Q: What is the target?

A: It is a RelE/StbE family mRNA interferase toxin from a type II toxin-antitoxin system of Pseudomonadota.

Q: Here is the target sequence: MKLIWARPSAADRRAIRDYIAQENPAAALALDELFSEKALLLTKHPGIGRPGRIVGTRELVIQRNYILIYRVIGGVVRVLGLVHAARQWPPTP

The starting binder is a nanobody of 115 residues: QLQLVESGGGLVQAGGSMRLSCAASRNIEDYIMGWHRQAPGKQRELVAKIVGDRTDYADSVKGRFTISRDNTKNTVYLQMNSLKVEDTAVYYCAAATLSGLVVYWGQGTQVTVSS

A model of the two together, with the target as the first chain:
């Protein structure tokens, strides 16, 4: 399967990396590499995530702290975003 | 950078209707799109947001305002009906990543509701 990071999800990766790097540059790099590794894993095993809170999406929990939000359409895994598990996502009514 | 330009604001009588538009410089499909407003002397507040098929509204505007989007035109709309004087504010279009860590804002459009 093909992997695509949507523009907003690439922005999420950068923002998370920059935030963590203020205190711990090595941890920021390691976490960003883990995000990339887990996203590539979805190209082999697209069904390992749970059904997402947004209809038509799936969610993969990474290190209990982050949720990778993605869709699978045709032969493409499209990553839509990365959210911290403590944030309200999606916002409840 | 994603750029947002609002239009459609102006003066309207209470009970009237108005439609705001927000033109984006690139595709908006994968963003949380939203409308916020700031009345004089108050904090900016969320009015409406849309992501995928899901919409959410502030309690103060439910049943009166409708957010929608046209991804082919890179445009988000806010239809405002049954306008009240308390709806007077500068209205801002916003686009956020799903994390909410990155947010892009328009410059705003004034909506004034007269009695």
């Amino acid at each position: 399967m093909k992997l695509i990071w949507a523009r907003p999800s690439a922005a999420d990766r950068r923002a998370i990396r920059d935030y963590i790097a203020q205190e711990n540059p090595a941890a920021a790099l390691a976490l960003d590499e883990l995000f990339s590794e887990k996203a590539l894993l979805l190209t082999k095993h697209p069904g390992i995530g749970r059904p997402g809170r947004i209809v038509g999406t799936r969610e993969l929990v990474i290190q209990r702290n982050y949720i990778l939000i993605y869709r699978v359409i045709g032969g493409v895994v499209r990553v839509l975003g990365l959210v911290h598990a403590a944030r309200q996502w999606p916002p409840t009514p | 950078q994603l750029q947002l330009v609002e239009s459609g604001g102006g003066l309207v009588q209470a009970g009237g209707s108005m439609r705001l538009s927000c033109a984006a410089s690139r595709n908006i499909e994968d963003y949380i799109m939203g409308w916020h407003r700031q009345a004089p002397g108050k904090q900016r507040e969320l009015v409406a947001k849309i992501v995928g098929d899901r919409t959410d509204y502030a309690d103060s505007v439910k049943g009166r305002f409708t957010i929608s989007r046209d991804n082919t035109k890179n445009t988000v709309y806010l239809q405002m009906n049954s306008l009240k004087v308390e709806d007077t504010a500068v209205y801002y279009c916003a686009a956020a990543t799903l994390s909410g860590l990155v947010v892009y804002w328009g410059q705003g459009t004034q909506v004034t509701v007269s009695s």

Where does it sit?

A: Numbering sequentially along each chain, its CDR1 and CDR3 loops meet a target helix carrying P8 and D12. CDR3 also reaches the target's strand residues I69, L80 and G81, while CDR2 touches target loops at I54 and P90. All structures and binding effects here are computed, not measured.

Q: My guess for the first step is that S99Y/V102I would impair recognition of the target. True?

A: True, predicted recognition is impaired. In CDR3, S99 hydrogen-bonds to target D12, and V102 rests against target A11. The variant has no reliable placement, so its contacts are unknown. Tyrosine may be too large for the serine's spot, though the two mutations cannot be separated.

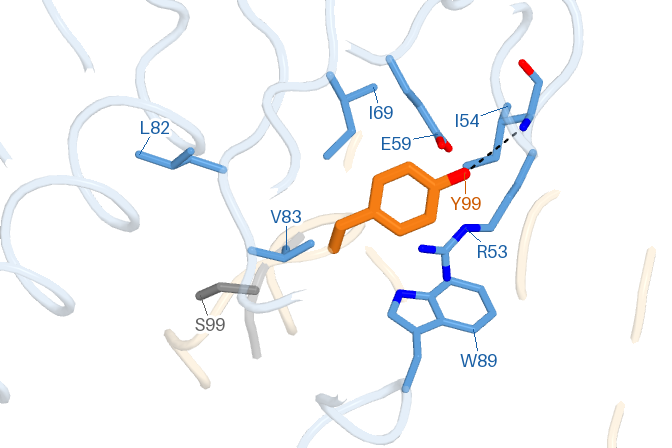
S99Y is shown with target L82, V83 and W89, with the old side chain gray, the new one orange and target residues blue. These views use one predicted model apiece and draw its polar contacts as dashes; the text goes by what most predictions agree on, which may be fewer bonds.

Q: If T97V/S99T/L101R were the only difference from the starting design, would binding remain the same?

A: No, it is predicted to fall sharply, and no dependable complex emerges. Valine lacks the hydroxyl that binder T97 offers target D12, and arginine brings charge where binder L101 meets the nonpolar target residues A15 and I16. Either could be costly.

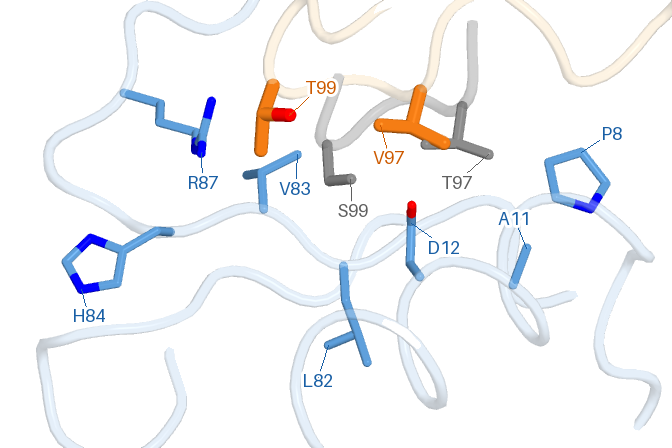
S99T and T97V are laid onto the earlier design's pose near target P8, D12 and V83.

Q: Is V51W/R54I/L98I better, worse or the same for binding?

A: About the same in the predictions, so it is not kept. In CDR2, W51 extends beyond target I54 to T57, R71 and L80, while binder position 54 loses target P90. Binder I98 keeps target I69 and L80, trading G81 for I54 and W89. Broader contact brings no evident gain.

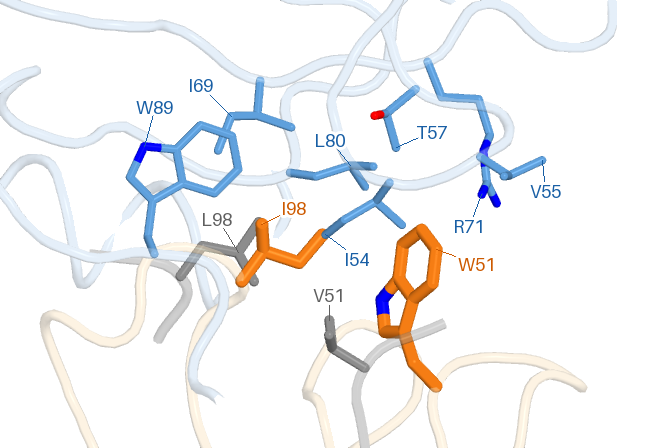
L98I and V51W appear with target I54, I69, L80 and W89.

Q: Does E29Y/L98I/S99W improve binding, or is it a liability?

A: It is a predicted liability, with no trustworthy pose. Binder E29 only grazes target R71, and L98I is tolerated in the previous combination. Suspicion therefore falls on the bulky tryptophan, which replaces the serine bonded to target D12.

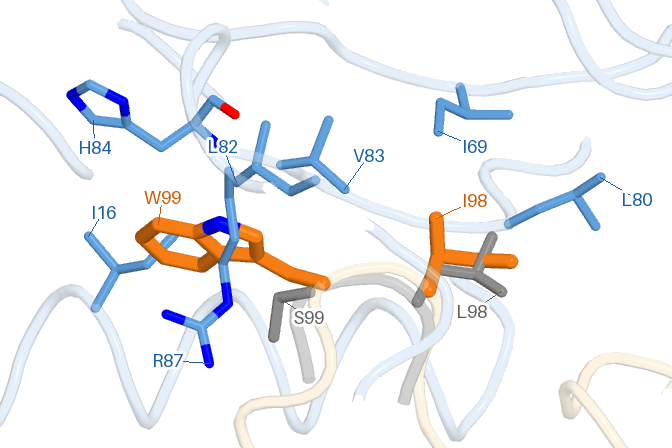
S99W and L98I are drawn with target I69, L80 and V83.

Q: Would R54G/S99T leave the nanobody binding any differently?

A: Essentially no differently, as modelled, so the starting design stays. Binder G54 gives up target P90, while T99 retains a hydrogen bond to target D12 and lies against G81 and V83. Threonine preserves a small, hydroxyl-bearing side chain, which may be why it is tolerated here.

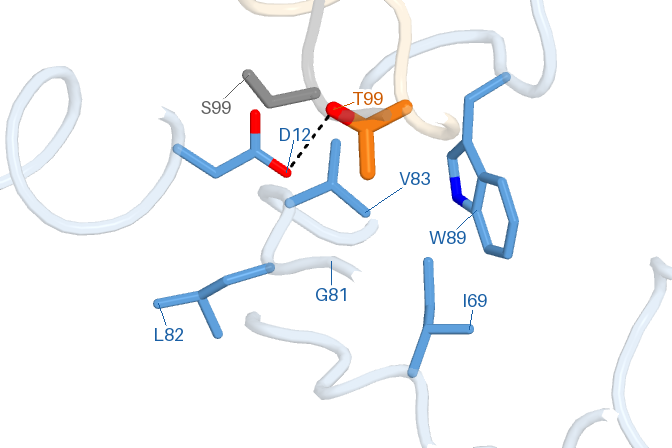
S99T is shown beside target D12, G81 and V83.

Q: Can Y31F/V51F/L98N be regarded as beneficial for engaging the target?

A: No, it is computed to be detrimental, and its placement is uncertain. Beforehand, binder Y31 touches target P8, V51 touches target I54, and L98 covers target I69, L80 and G81. Polar asparagine probably suits that greasy strand surface poorly, though either phenylalanine could contribute.

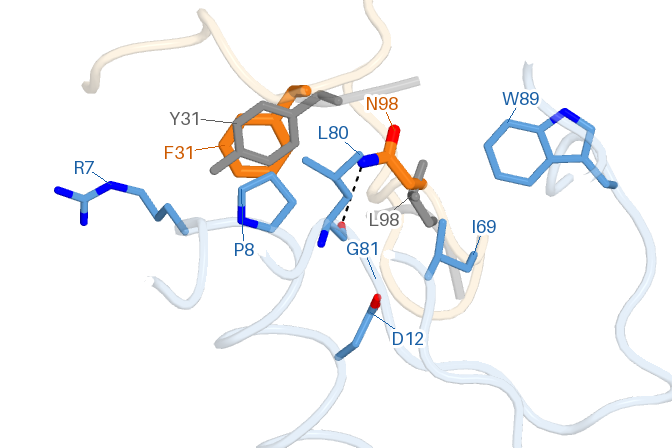
L98N and Y31F appear with target P8, I69 and L80.

Q: R26Q/S99I would impair recognition. Is that true?

A: True, according to the predictions. Glutamine removes the positive charge of binder R26 near target R7, which in principle eases repulsion. But isoleucine at 99 has no hydroxyl for target D12. That loss may dominate, although there is no reliable structure to confirm it.

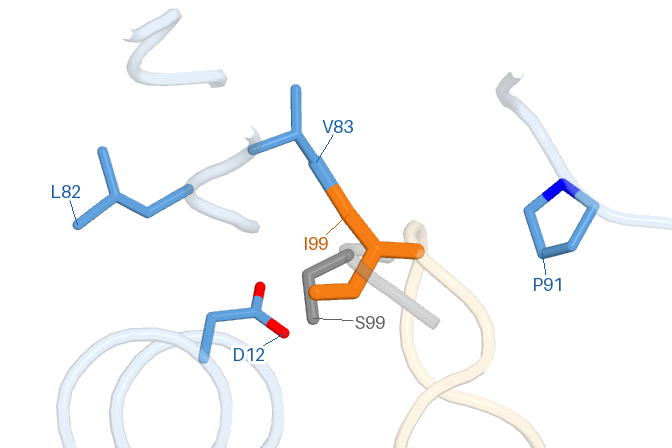
S99I is drawn with target D12, L82 and V83.

Q: With D30S/Y31R/L98D as the only difference, would binding stay the same?

A: No, a large decrease is expected, with no settled pose. Binder D30 forms a salt bridge with target R78 and, like Y31, touches target P8. Serine cannot keep that bridge, arginine adds charge beside the proline, and aspartate at 98 would be costly to bury against the target's nonpolar strands.

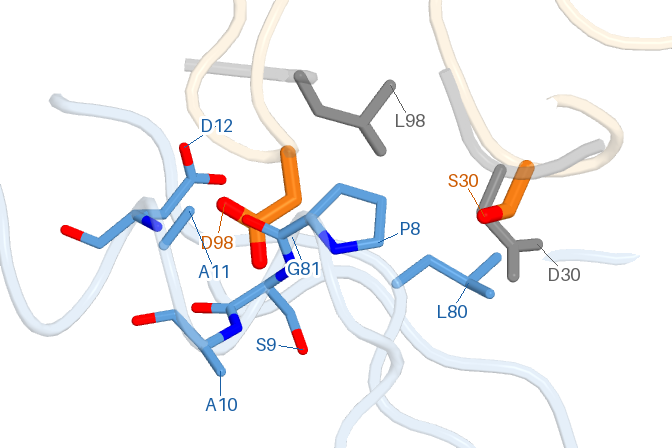
L98D and D30S are overlaid on the earlier design's pose with target P8, L80 and G81.

Q: Is D30Y/I32F/T97I better, worse or the same as the best design so far?

A: Worse, by prediction, and its contacts cannot be assigned. Binder I32 has no stable partner to begin with. The other mutations remove the charge paired with target R78 and the hydroxyl bonded to target D12, while adding bulk that might crowd the helix.

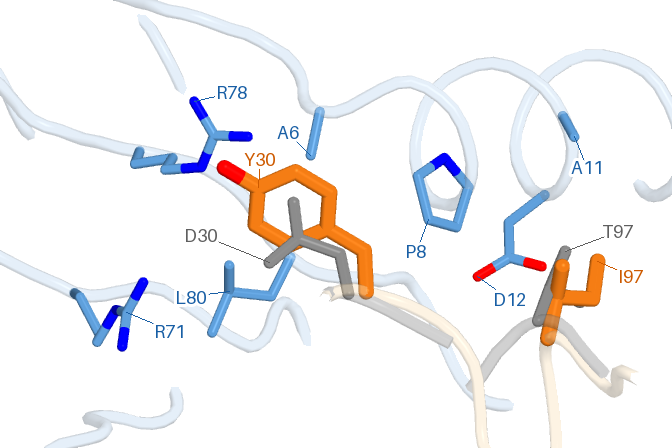
D30Y and T97I are laid onto the earlier design's pose near target P8, D12 and R78.

Q: Does R26Q/T97I help binding, or is it a liability?

A: It is a modelled liability, again without a dependable complex. Removing the like charge near target R7 does not rescue a binder lacking the T97 hydroxyl. The bond to target D12 seems valuable, although R26Q itself could also be harmful.

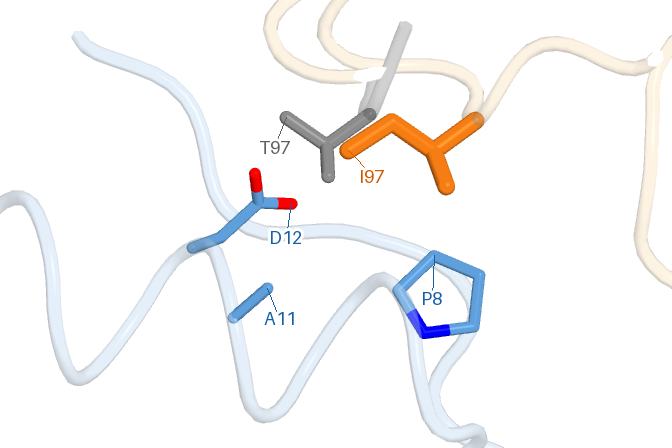
T97I is shown with target P8, A11 and D12.

Q: Would D30L/L98F make the nanobody bind any differently?

A: Yes, it is predicted to bind more strongly, and it becomes the best design so far. Binder F98 keeps target I69, L80 and G81 and adds W89. Binder L30 gives up the salt bridge but lies against target A6 as well as P8. The aromatic ring plausibly fills the hydrophobic patch more fully, though credit belongs to the pair. Elsewhere, binder R54 gains a hydrogen bond to the backbone of target R53, while packing against target R7, A11 and A15 recedes.

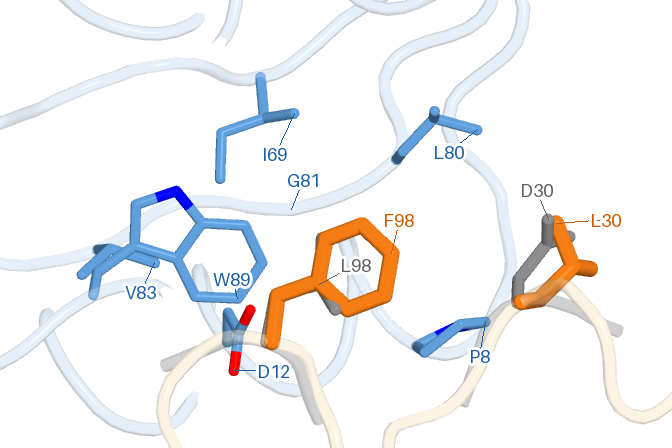
L98F and D30L appear with target P8, I69, L80 and W89.

Q: On that new background, Y31K/V51A/D53T would impair recognition. True?

A: True, and severely in the predictions, which give no reliable pose. Binder Y31 rests on target P8, V51 now meets target P91, and D53 skims target V55. Lysine and alanine may cover those proline rings less well.

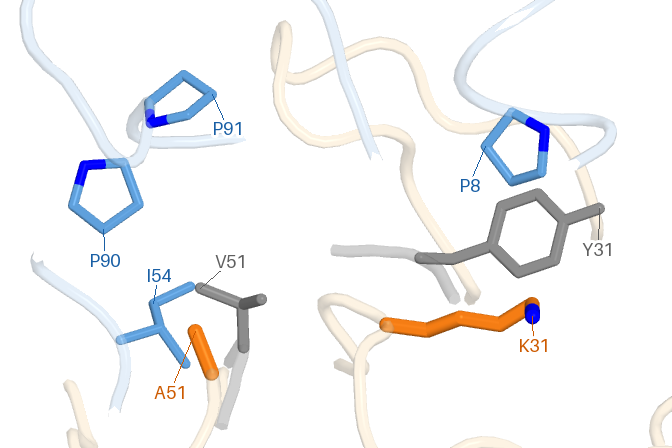
V51A and Y31K are drawn with target P8, I54, P90 and P91.

Q: If Y31W/R54S/S99D were the only difference from the best design so far, would binding hold steady?

A: No, computed binding drops steeply, and the new contacts are unresolved. Aspartate at binder position 99 would face the equally negative target D12, a likely repulsion. Tryptophan also adds bulk by target P8, and serine lacks the arginine's reach toward target R53 and P90.

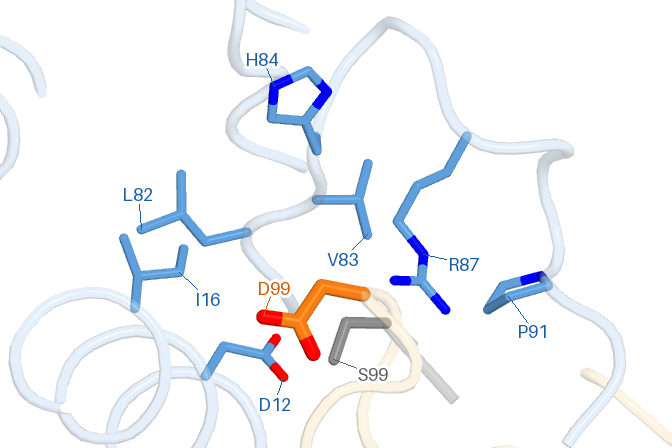
S99D is shown with target D12, V83 and R87.

Q: Is L30I/Y31Q/L101I better, worse or the same?

A: Far worse, as predicted, with no convincing placement. Binder L30 and Y31 cover target P8, while L101 only brushes target A15. Losing the aromatic ring may matter, as may isoleucine's branching close to the backbone, but neither is isolated.

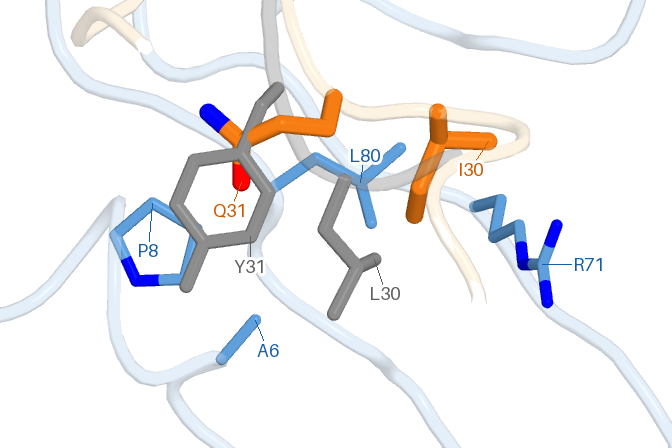
L30I and Y31Q are overlaid on the earlier design's pose beside target A6 and P8.

Q: Does L30N/V51I/V102L improve binding, or is it a liability?

A: It is a large predicted liability. Binder N30 keeps target P8 but loses A6. Yet binder I51 reaches target I54, W89 and P90, and L102 gains target A11. A polar residue at 30 may be unfavorable, but the contacts do not explain so large a drop.

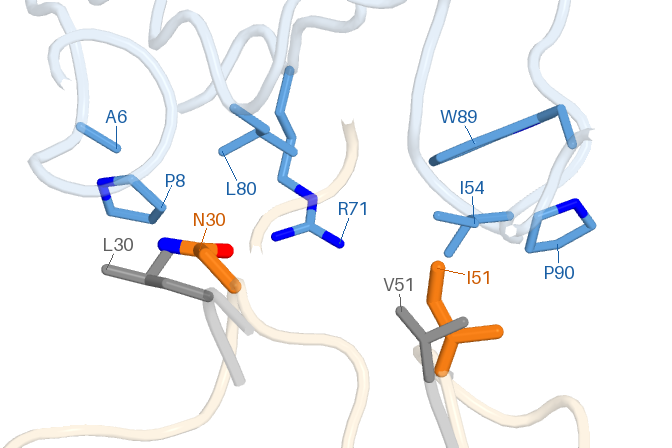
L30N and V51I appear with target A6, P8, I54 and W89.

Q: Would Y31H/F98I/Y104L leave binding any different?

A: Yes, it is expected to be much weaker, and the pose is uncertain. Binder Y104 scarcely reaches target R7, whereas Y31 meets target P8 and F98 spans the target's strands and W89. Smaller side chains at 31 and 98 may leave those surfaces poorly covered.

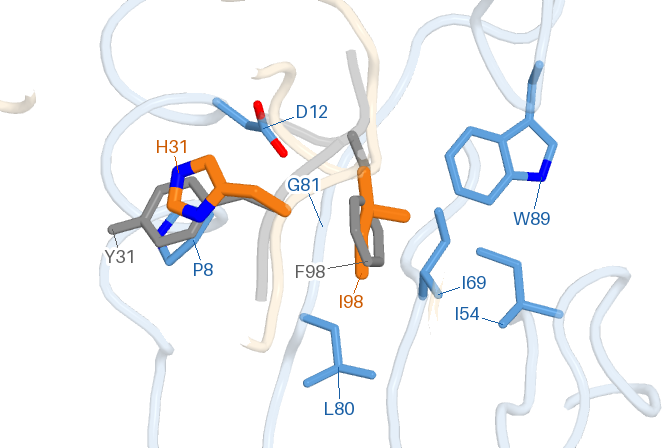
F98I and Y31H are drawn with target P8, I69, L80 and W89.

Q: Can K49F/R54N be regarded as beneficial?

A: No, it is inconsequential in the predictions and is not kept. In CDR2, K49 touches target P91, and its replacement touches P90. Binder N54 loses the hydrogen bond to the backbone of target R53 and only grazes that loop. The bond may be dispensable, or offset by new packing such as binder L30 against target L80.

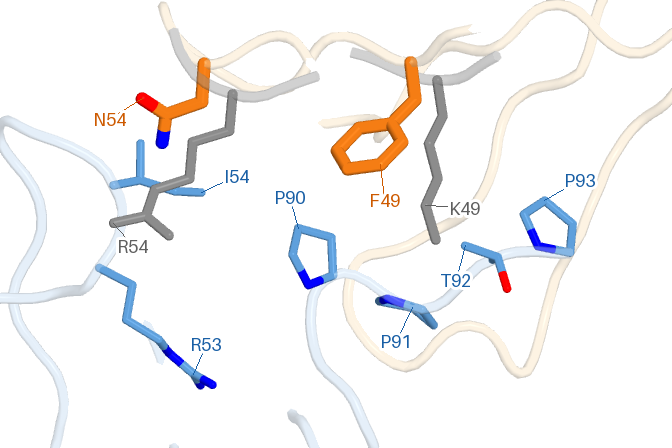
R54N and K49F are shown with target R53, I54, P90 and P91.

Q: G52L/S99N would impair recognition. True?

A: True, predicted recognition suffers greatly. Binder L52 sits against target I54, which the glycine hardly reaches. Binder N99 makes backbone hydrogen bonds with target D12 and R87, but the serine's side-chain bond to D12 is gone. That loss, or reduced flexibility in CDR2, could outweigh the added packing.

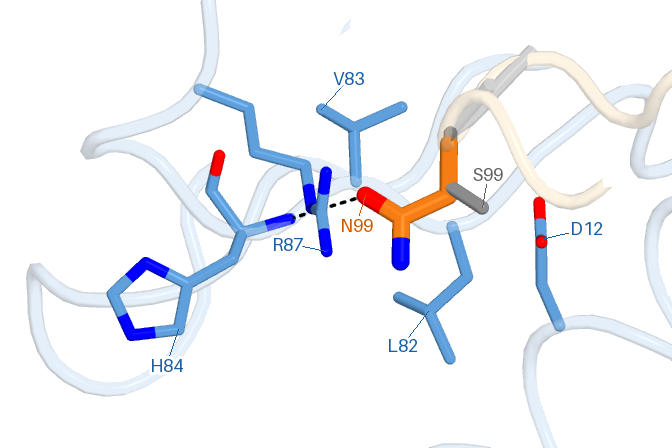
S99N appears with target D12, V83 and R87.

Q: If T55H/V102T/V103I were the only difference, would binding remain the same?

A: No, it is predicted to increase greatly, making this the best design so far. Binder I103 meets target P93, where valine has no stable contact, and binder I32 gains target P90 and P93. Binder H55 loses the threonine's faint contact with the target's tail, T102 just brushes target A11 and A15, and R54 releases target R53's backbone. Better nonpolar packing around the proline-rich tail is a plausible cause, but no single mutation can take the credit.

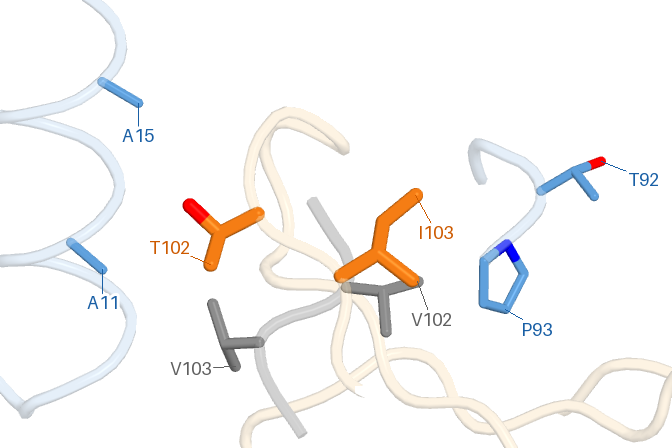
V103I and V102T are drawn with target A11, A15, T92 and P93.

Q: Which design is best overall?

A: The one carrying D30L/T55H/L98F/V102T/V103I, which has a confidently modelled interface and far better predicted binding than the start. Its sequence is: QLQLVESGGGLVQAGGSMRLSCAASRNIELYIMGWHRQAPGKQRELVAKIVGDRHDYADSVKGRFTISRDNTKNTVYLQMNSLKVEDTAVYYCAAATFSGLTIYWGQGTQVTVSS

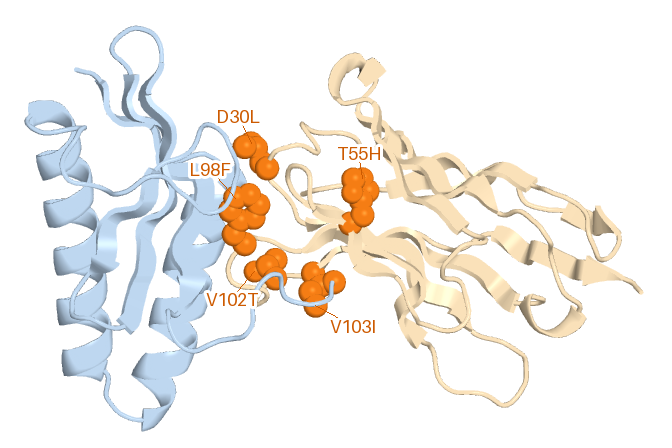
The whole final complex shows the target in pale blue, the binder in pale orange and side chains that differ from the start as orange spheres.

Q: What does this target want from a binder?

A: The predictions favor small hydroxyl side chains at binder positions 97 and 99 to hydrogen-bond with target D12. Between them, they favor a large hydrophobic residue, F98, over target I54, I69, L80 and G81. Along the helix, binder L30 and Y31 cover target P8, and L101 covers target A15 and I16.

They also favor enclosing the target's tail. Binder I32, A94, A96, I103 and W105 surround target P93, while binder H36 and K49 supply hydrogen bonds to the tail. Binder position 54 appears more forgiving.

Because the mutations come in groups, the cautions are inferences. The predictions argue against bulk or negative charge at 99, losing the hydroxyl at 97 or 99, polar residues at 98, and replacing Y31.